# Nanobody design against a DUF1553 domain-containing protein

This site on a DUF1553 domain-containing protein mixes greasy and charged chemistry. Its helices set methionine and tryptophan among lysines and arginine, and its loops offer backbone groups beside further hydrophobic side chains. A binder has to cover the nonpolar surface while accommodating the polar groups around it.

Target sequence: MTAASATRGSNELLFSEILTKVNNAKDKAKKIAVLKQYDHPSLRMIIKGSFDPSIEWDLPEGTPPYMANEAPAGTEHTILKNDAKRLWHFIKGADKNTTKTQKETLFIQMLEGLHQDEAQLILDAKNKKLHRVYKGLSESVVKEAFGWNDLFVKVEQK

Starting nanobody (VHH): QVQLQESGGGLVQAGGSLRLSCAGSGRWENVYLMAWFRQAPGKEREFVSSINVLRKHQVYRDSVKGRFTIARDNAANAVYLQMNSLKPEDTAVYYCAAFDFGKPKLYWGQGTQVTVSS

Folding the sequences together gives this model.
């Protein structure tokens, strides 16, 4: 593989590819194993944003008008793993220095930089629909995989 | 970045009431949820109640529903737990927690002791 592919990090799956593996895994135990195998703080943040009712997104419901990036996976895209660090701007009550119109523009710019499957993933998370899109990605599966309590957080015992 | 300090614990007889307070300071803009947990000696820390910053989503452990009420004062970065009809089983150190959206761990206070005598 070429030097361009090395800049993305060899053998690294996109989050959409990880959740497709969860979708295609044949039973609950295998779905949990995939999530544990590919566990990452940014993936947990996105999944939490879809499942945790205490999180509300400061964005309009539905799909904004954006130009999907149709380039093949592993080519010239931004990476949701890195972009997830900026998602806090879009949570209600968080970024008080950015207007709603500015947040919508920033979100659209994020979607347009991502591979189209990654963009769809974050859209489905924002609209609280990941459990509908990925077969068996249920509240119980994500809680067991990440060791989350009913607040969708892991409480360390010492 | 976020600091939490609990107060209001003490000794109370069964059937009595206490009001716990948790004052927050530091960088607060990313906190979206505050919660109370408790830990009795020899037991694991357990969830008691939570409230989001919009004050529209409250969750209670089943054993405290109807007896405990969580409230939040956004101007003061504070959360309160009104505990009524206290039982000896409520005896524990009560911890305030805050959840920052991009962080993998909760912020914790130092705890306040609640002792309910029979």
């Amino acid at each position: 593989m070429t030097a361009a592919s090395a800049t993305r990090g060899s053998n690294e799956l996109l989050f959409s590819e990880i959740l497709t593996k969860v979708n295609n895994a044949k039973d609950k135990a295998k779905k949990i194993a995939v999530l544990k195998q590919y566990d990452h703080p940014s993936l947990r943040m996105i999944i939490k944003g879809s499942f945790d009712p205490s999180i509300e997104w400061d964005l309009p419901e539905g799909t904004p008008p954006y130009m999907a990036n149709e380039a093949p996976a592993g080519t010239e895209h931004t990476i949701l793993k890195n972009d997830a660090k900026r998602l806090w701007h879009f949570i209600k009550g968080a970024d008080k220095n950015t207007t709603k119109t500015q947040k919508e523009t920033l979100f659209i710019q994020m979607l347009e930089g991502l591979h189209q499957d990654e963009a769809q993933l974050i859209l489905d998370a924002k609209n609280k629909k990941l459990h509908r899109v990925y077969k068996g990605l249920s509240e119980s599966v994500v809680k067991e995989a990440f060791g989350w309590n009913d607040l969708f957080v892991k409480v360390e015992q010492k | 970045q976020v600091q939490l300090q609990e107060s209001g614990g003490g000794l109370v007889q069964a059937g009595g009431s206490l009001r716990l307070s948790c004052a927050g300071s530091g960088r607060w803009e990313n906190v979206y949820l505050m919660a109370w947990f408790r830990q009795a000696p020899g037991k694991e820390r357990e969830f008691v109640s939570s409230i989001n910053v919009l004050r529209k989503h409250q969750v209670y452990r089943d054993s405290v529903k109807g007896r405990f009420t969580i409230a939040r004062d956004n101007a003061a970065n504070a959360v309160y737990l009104q505990m009524n009809s206290l039982k000896p089983e409520d005896t524990a150190v009560y911890y305030c927690a805050a959840f920052d959206f991009g962080k993998p761990k909760l912020y914790w206070g130092q705890g306040t002791q609640v002792t309910v005598s029979s």

All structures and binding outcomes here were computed, not measured. Residues are numbered sequentially along each chain, not by an antibody scheme. Mutations always refer to the binder, and each trial was built on the best design so far.

## Pro104Phe

Pro104, in CDR3, only grazed the target's Arg44. Judged against the starting design, Pro104Phe conferred diminished predicted binding and was dropped. The variant had no reliable pose, so contacts could not explain the result.

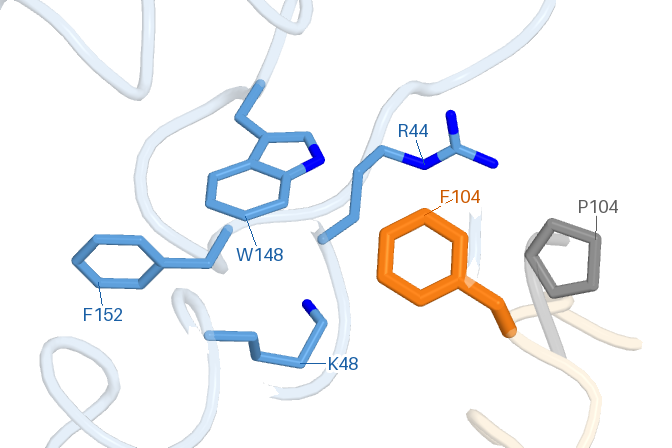
Pro104Phe overlaid on the earlier pose near target Arg44 and Lys48, with the old side chain gray, the new one orange and target residues blue. Only one of the repeated predictions is pictured each time, with dashes for its possible hydrogen bonds; the discussion ignores those that don't recur across predictions.

## Leu54Phe

Leu54, in CDR2, lay against the target's Glu56 and Lys92. For the Leu54Phe variant, predicted affinity fell, so leucine stayed. No dependable pose emerged, though a rigid ring may have fitted poorly between those charged side chains.

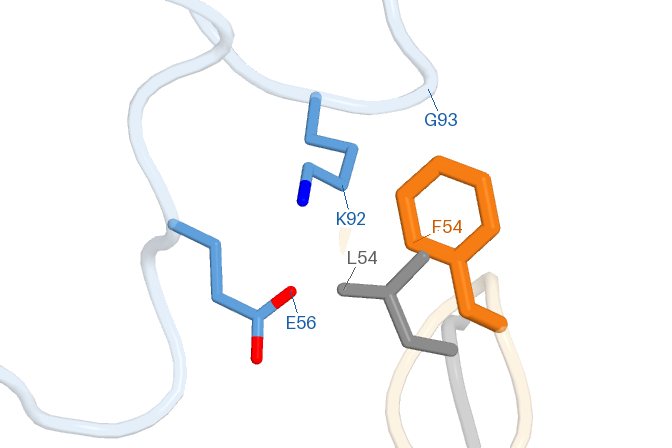
Leu54Phe with target Glu56, Lys92 and Gly93.

## Phe101Leu + Pro104Phe

In CDR3, Phe101 covered the target's Met45, Ile55, Leu87, Trp88 and Ile91, while Pro104 brushed target Arg44. The binder bearing both mutations outperformed the starting design in the prediction and became the best design so far.

Leu101 kept that hydrophobic patch except for Leu87, and Phe104 settled against target Arg44, Met45 and Lys48. Since Pro104Phe alone had been unfavorable, the smaller leucine may have made room for the new ring. Phe101Leu was never tested alone.

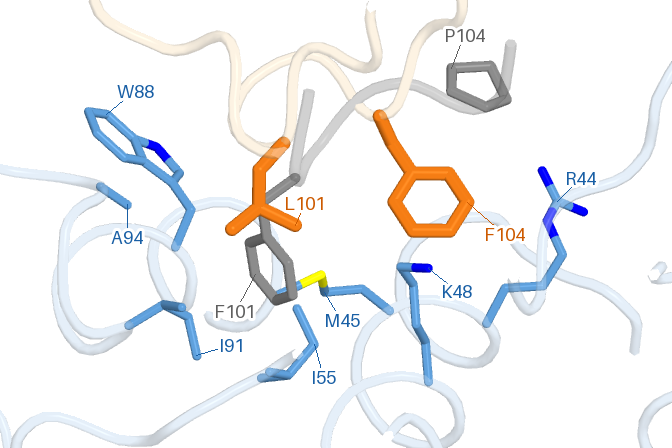
Phe101Leu + Pro104Phe with target Arg44, Met45, Lys48, Ile55, Trp88 and Ile91.

## Lys103Tyr

Lys103, in CDR3, had no stable contact with the target. After Lys103Tyr, predicted affinity was about the same, and the mutation was not kept. The tyrosine likewise found no steady partner, consistent with the lack of change.

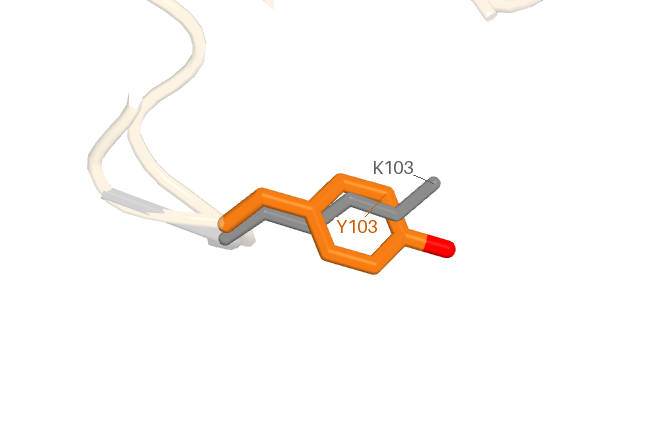
Lys103Tyr, with no target residue close enough to be drawn.

## Glu29Ser + Tyr32Gln

In CDR1, Glu29 skimmed the target's Ala94. Tyr32 hydrogen-bonded to the backbone of target Ser54 and rested on Ser54, Ile55 and Ile91. Judged against the best design so far, the pair conferred improved predicted binding and was carried forward.

Gln32 preserved the hydrogen bond and the Ile55 contact, while Ser29 lightly touched target Trp88 and Ala94. The binder's Leu101 also reached target Lys48. Smaller side chains may have let the loops seat better, but neither mutation could be credited separately.

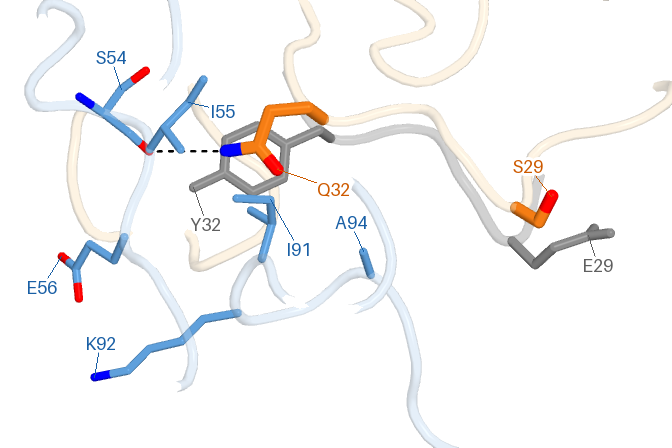
Glu29Ser + Tyr32Gln with target Ser54, Ile55, Ile91 and Ala94.

## Gly102Ile

Gly102, in CDR3, made only glancing contact with the target's Met45 and Trp88. For the Gly102Ile variant, predicted affinity rose, and it became the best design so far.

Isoleucine packed against target Met45, Lys85 and Trp88, probably filling nonpolar space that glycine had left empty. The binder's Phe104 also gained target Pro41, although its Asn30 eased away from Trp88.

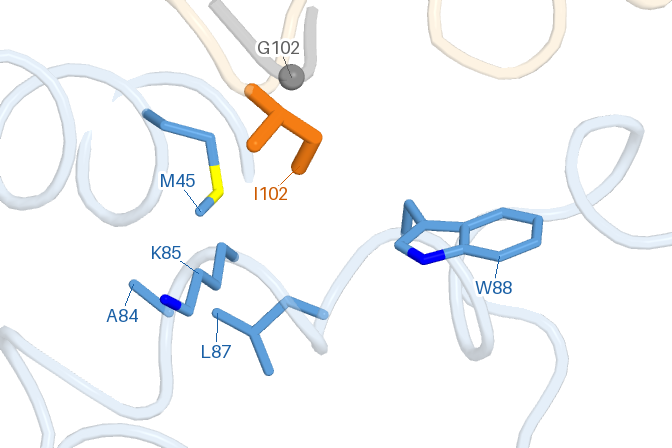
Gly102Ile with target Met45, Lys85 and Trp88.

## Asn30Thr

Asn30, in CDR1, was now just within reach of the target's Trp88. The binder bearing Asn30Thr was predicted to perform like the best design so far, so asparagine remained. Threonine sat more firmly on Trp88, but the added contact apparently counted for little.

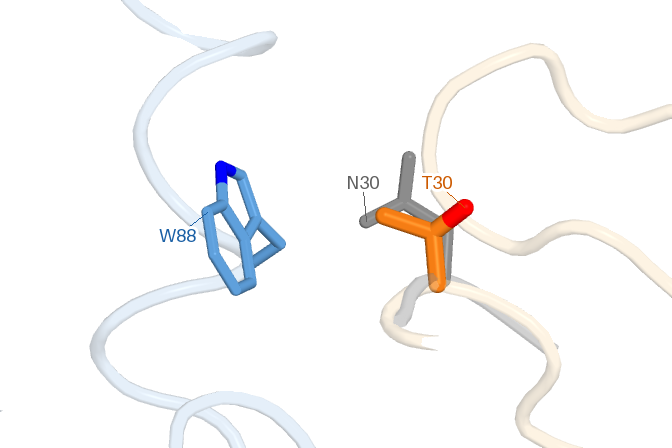
Asn30Thr with target Trp88.

## Asn52Thr

Asn52, in CDR2, lay against the target's Ser54 and hydrogen-bonded to its backbone. After Asn52Thr, predicted affinity was much lower, and the mutation was discarded. No reliable pose was found. Threonine is shorter and branches near the backbone, so it probably could not reproduce the amide's hydrogen bond.

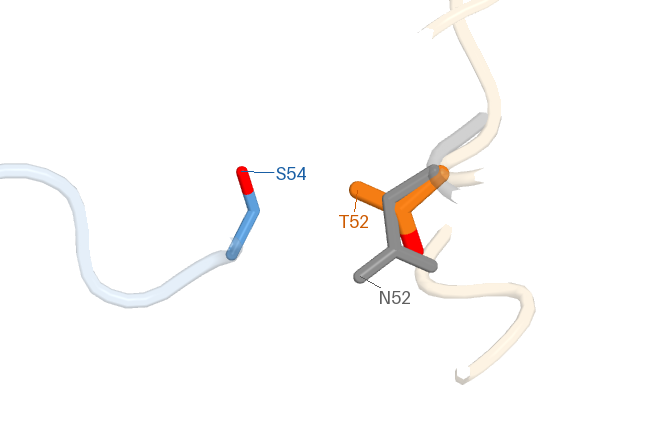
Asn52Thr overlaid on the earlier pose, with target Ser54.

## His57Leu

His57, in CDR2, hydrogen-bonded to the backbone of target Pro53 and leaned on target Ser54. Judged against the best design so far, His57Leu conferred diminished predicted binding and was set aside. Leucine touched both residues but offered neither a hydrogen bond nor a flat ring, and either loss might have mattered.

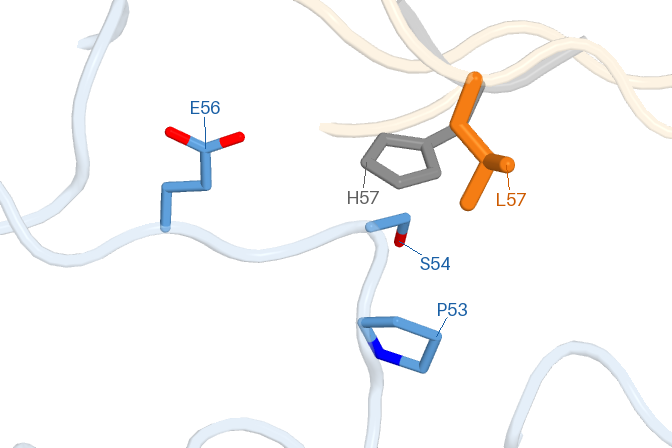
His57Leu with target Pro53, Ser54 and Glu56.

## Phe104Glu

Phe104 nestled among the target's Pro41, Arg44, Met45, Lys48 and Trp148. For the Phe104Glu variant, predicted affinity fell, so phenylalanine stayed.

Glutamate formed a salt bridge with target Arg44 but gave up the ring's packing, and the binder's Leu101 and Ile102 also lost contacts. Despite its basic residues, this pocket seemed to value nonpolar cover above charge pairing.

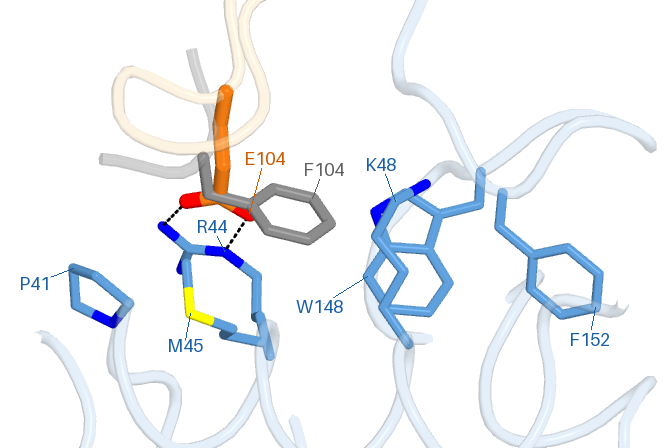
Phe104Glu with target Pro41, Arg44, Met45, Lys48 and Trp148.

## Asn52Ala + Phe104Tyr

Asn52 held the backbone of target Ser54, and Phe104 filled the pocket between target Pro41 and Trp148. The binder bearing both mutations was predicted to underperform the best design so far by a wide margin and was dropped.

It had no trustworthy pose. Alanine cannot make the side-chain hydrogen bond, which fits the Asn52Thr result, but the tyrosine hydroxyl may also have contributed.

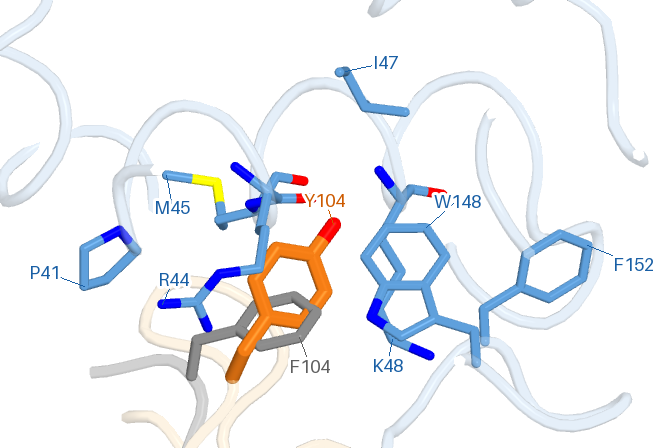
Phe104Tyr overlaid on the earlier pose, with target Pro41, Arg44, Met45, Lys48 and Trp148.

## Leu101Glu + Phe104Met

Leu101 contacted the target's Met45, Lys48, Ile55 and Ile91, next to the pocket occupied by Phe104. After this pair of mutations, predicted affinity was far lower, and neither was kept.

No pose could be assigned with confidence. Burying a carboxylate in a greasy patch is usually costly, and methionine lacks the ring's broad face, but their effects could not be separated.

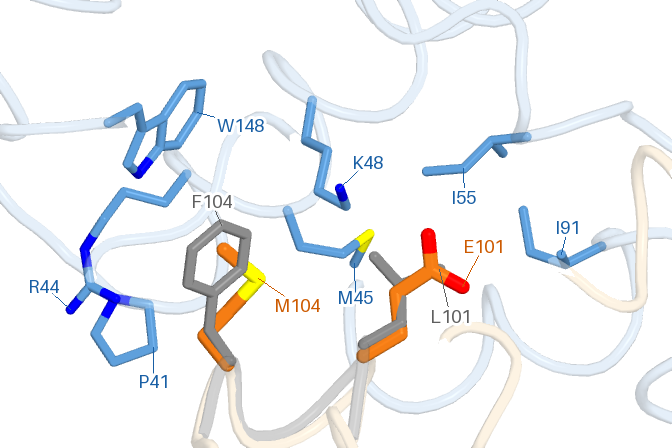
Leu101Glu + Phe104Met overlaid on the earlier pose, with target Met45, Lys48, Ile55, Ile91 and Trp148.

## His57Phe

His57 sat on target Ser54, hydrogen-bonded to the backbone of target Pro53. Judged against the best design so far, His57Phe conferred essentially no change in predicted binding, and histidine was retained.

Phenylalanine lay against both residues without the hydrogen bond. Because leucine had fared worse with the same partners, a flat ring seemed to matter more than that bond.

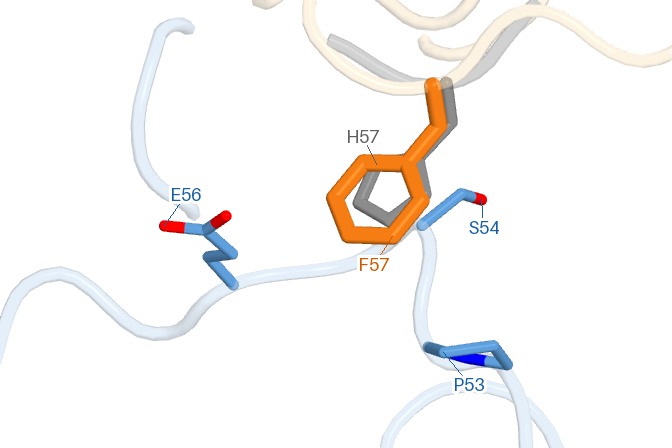
His57Phe with target Pro53, Ser54 and Glu56.

## Lys103Tyr with Ser29, Gln32 and Ile102 in place

In this background, Lys103 grazed the target's Pro41. For the Lys103Tyr variant, predicted affinity rose, and the mutation was carried forward.

Tyrosine only brushed target Pro41 and Lys85, so the contacts did not explain the gain. Removing a positive charge near Lys85 may have helped. The same mutation had been neutral earlier, suggesting that its value depended on the intervening changes.

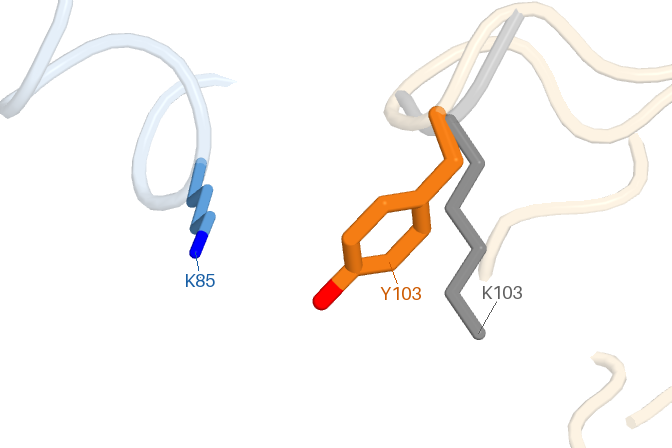
Lys103Tyr with target Lys85.

## Phe104Ile

Phe104 still spanned the target's Pro41, Arg44, Met45, Lys48 and Trp148. The binder bearing Phe104Ile fell far short of the best design so far in the prediction and was discarded.

Isoleucine reached only Met45, and the binder's Ser29, Leu101 and Ile102 lost contacts too. Hydrophobicity alone appeared insufficient without the ring's reach and shape.

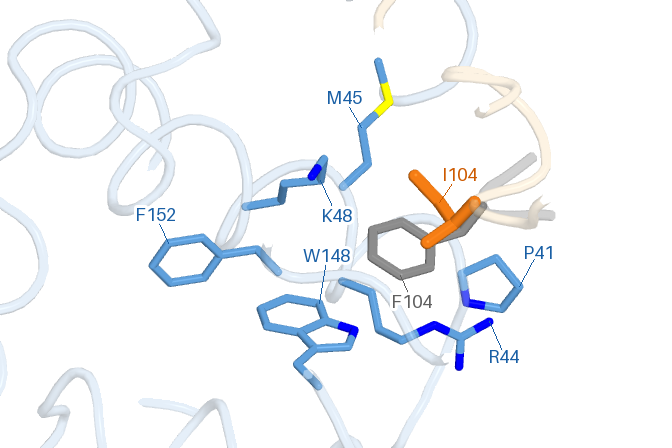
Phe104Ile with target Pro41, Arg44, Met45, Lys48 and Trp148.

## Gln32His + Phe99Tyr

Gln32 bonded to the backbone of target Ser54 and touched target Ile55. Phe99, in CDR3, rested on the target's Lys48 and Val153. After both mutations, predicted affinity was much lower, so the pair was dropped.

His32 kept glutamine's contacts, but Tyr99 lost Lys48, and the binder's Ile102 lost target Met45 and Lys85. A new hydrogen bond from binder His57 to target Glu56 did not compensate. Either mutation could have unsettled CDR3.

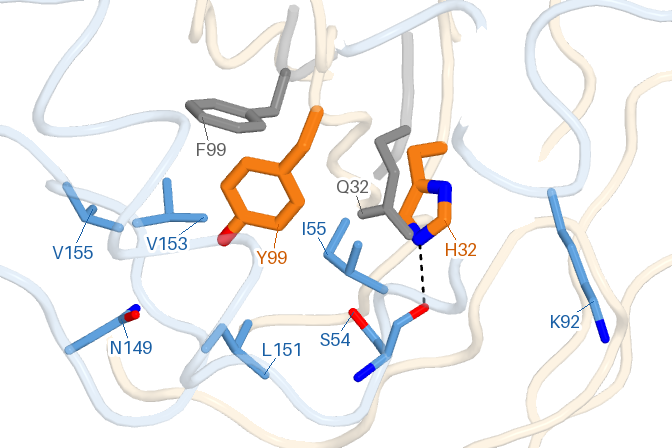
Gln32His + Phe99Tyr with target Ser54, Ile55, Leu151 and Val153.

## Gln32Ile + Ile102Lys

Gln32 engaged the target's Ser54 backbone and Ile55, while Ile102 covered target Met45, Lys85 and Trp88. Judged against the best design so far, the pair conferred greatly diminished predicted binding and was not kept.

The pose shifted. Ile32 touched target Ile55 and Ala94 without the hydrogen bond, and Lys102 retained only Trp88. The missing bond and a positive charge near target Lys85 were both plausible causes.

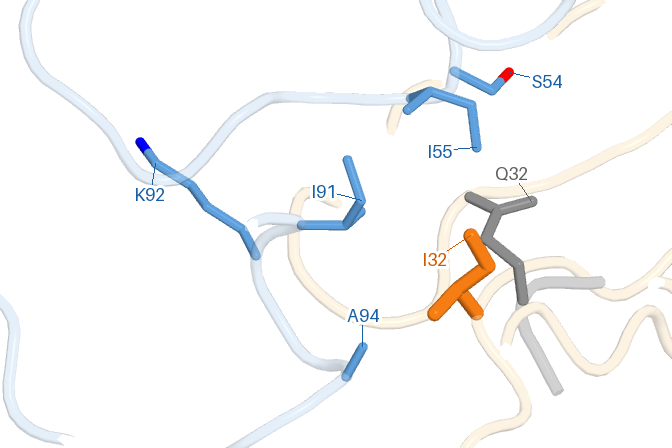
Gln32Ile with target Ser54, Ile55 and Ala94.

## Ile102Pro

Ile102 bridged the target's Met45, Lys85 and Trp88. For the Ile102Pro variant, predicted affinity fell sharply, so isoleucine stayed. Proline kept only Trp88, and the binder's Ser29 lost its contact with that residue. The compact ring probably left space unfilled and may have strained the loop.

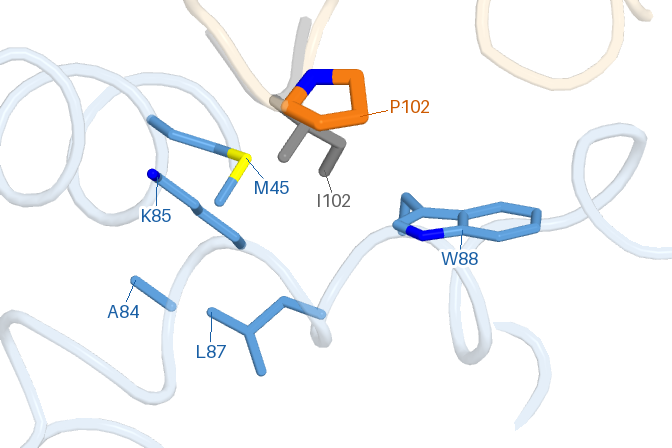
Ile102Pro with target Met45, Lys85 and Trp88.

## The best design

The best design overall carried Glu29Ser + Tyr32Gln + Phe101Leu + Gly102Ile + Lys103Tyr + Pro104Phe. It was predicted to bind far better than the starting nanobody, with a confidently modelled interface.

Final sequence: QVQLQESGGGLVQAGGSLRLSCAGSGRWSNVQLMAWFRQAPGKEREFVSSINVLRKHQVYRDSVKGRFTIARDNAANAVYLQMNSLKPEDTAVYYCAAFDLIYFKLYWGQGTQVTVSS

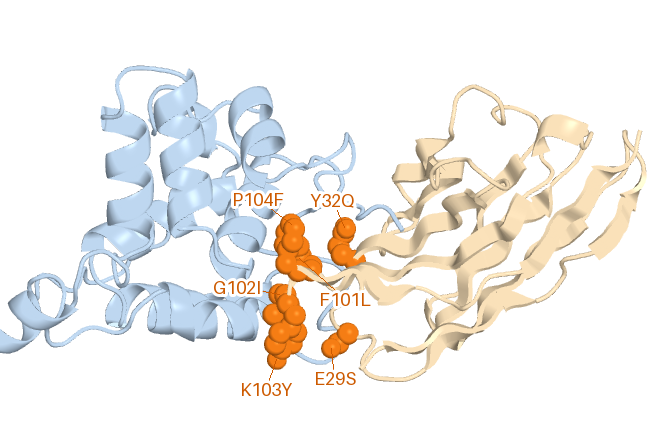
The final complex, with the target pale blue, the binder pale orange and side chains that differ from the start as orange spheres.

## What this target wants from a binder

The predictions favored a hydrophobic CDR3 gathered around the target's Met45. Binder Leu101 covered target Ile55 and Ile91, Ile102 reached target Lys85 and Trp88, and Phe104 filled the pocket of target Pro41, Arg44, Lys48 and Trp148. That ring was favorable only alongside Leu101, and Tyr103 helped only in the later background.

The predictions also favored hydrogen bonds to the target's Ser54 backbone from the amides of binder Gln32 and Asn52, with leucine at binder position 54 and a flat ring at 57. Binder Phe99 lay on target Lys48 and Val153, while the untested framework residues Phe37, Phe47 and Trp108 covered target Leu151 and Val155.

The predictions argued against replacing binder Asn52, putting phenylalanine at 54 or proline at 102, and exchanging Phe104 for isoleucine or glutamate, even to gain a salt bridge. Charges at binder positions 101 and 102 also looked unfavorable, although they were tested only alongside other mutations.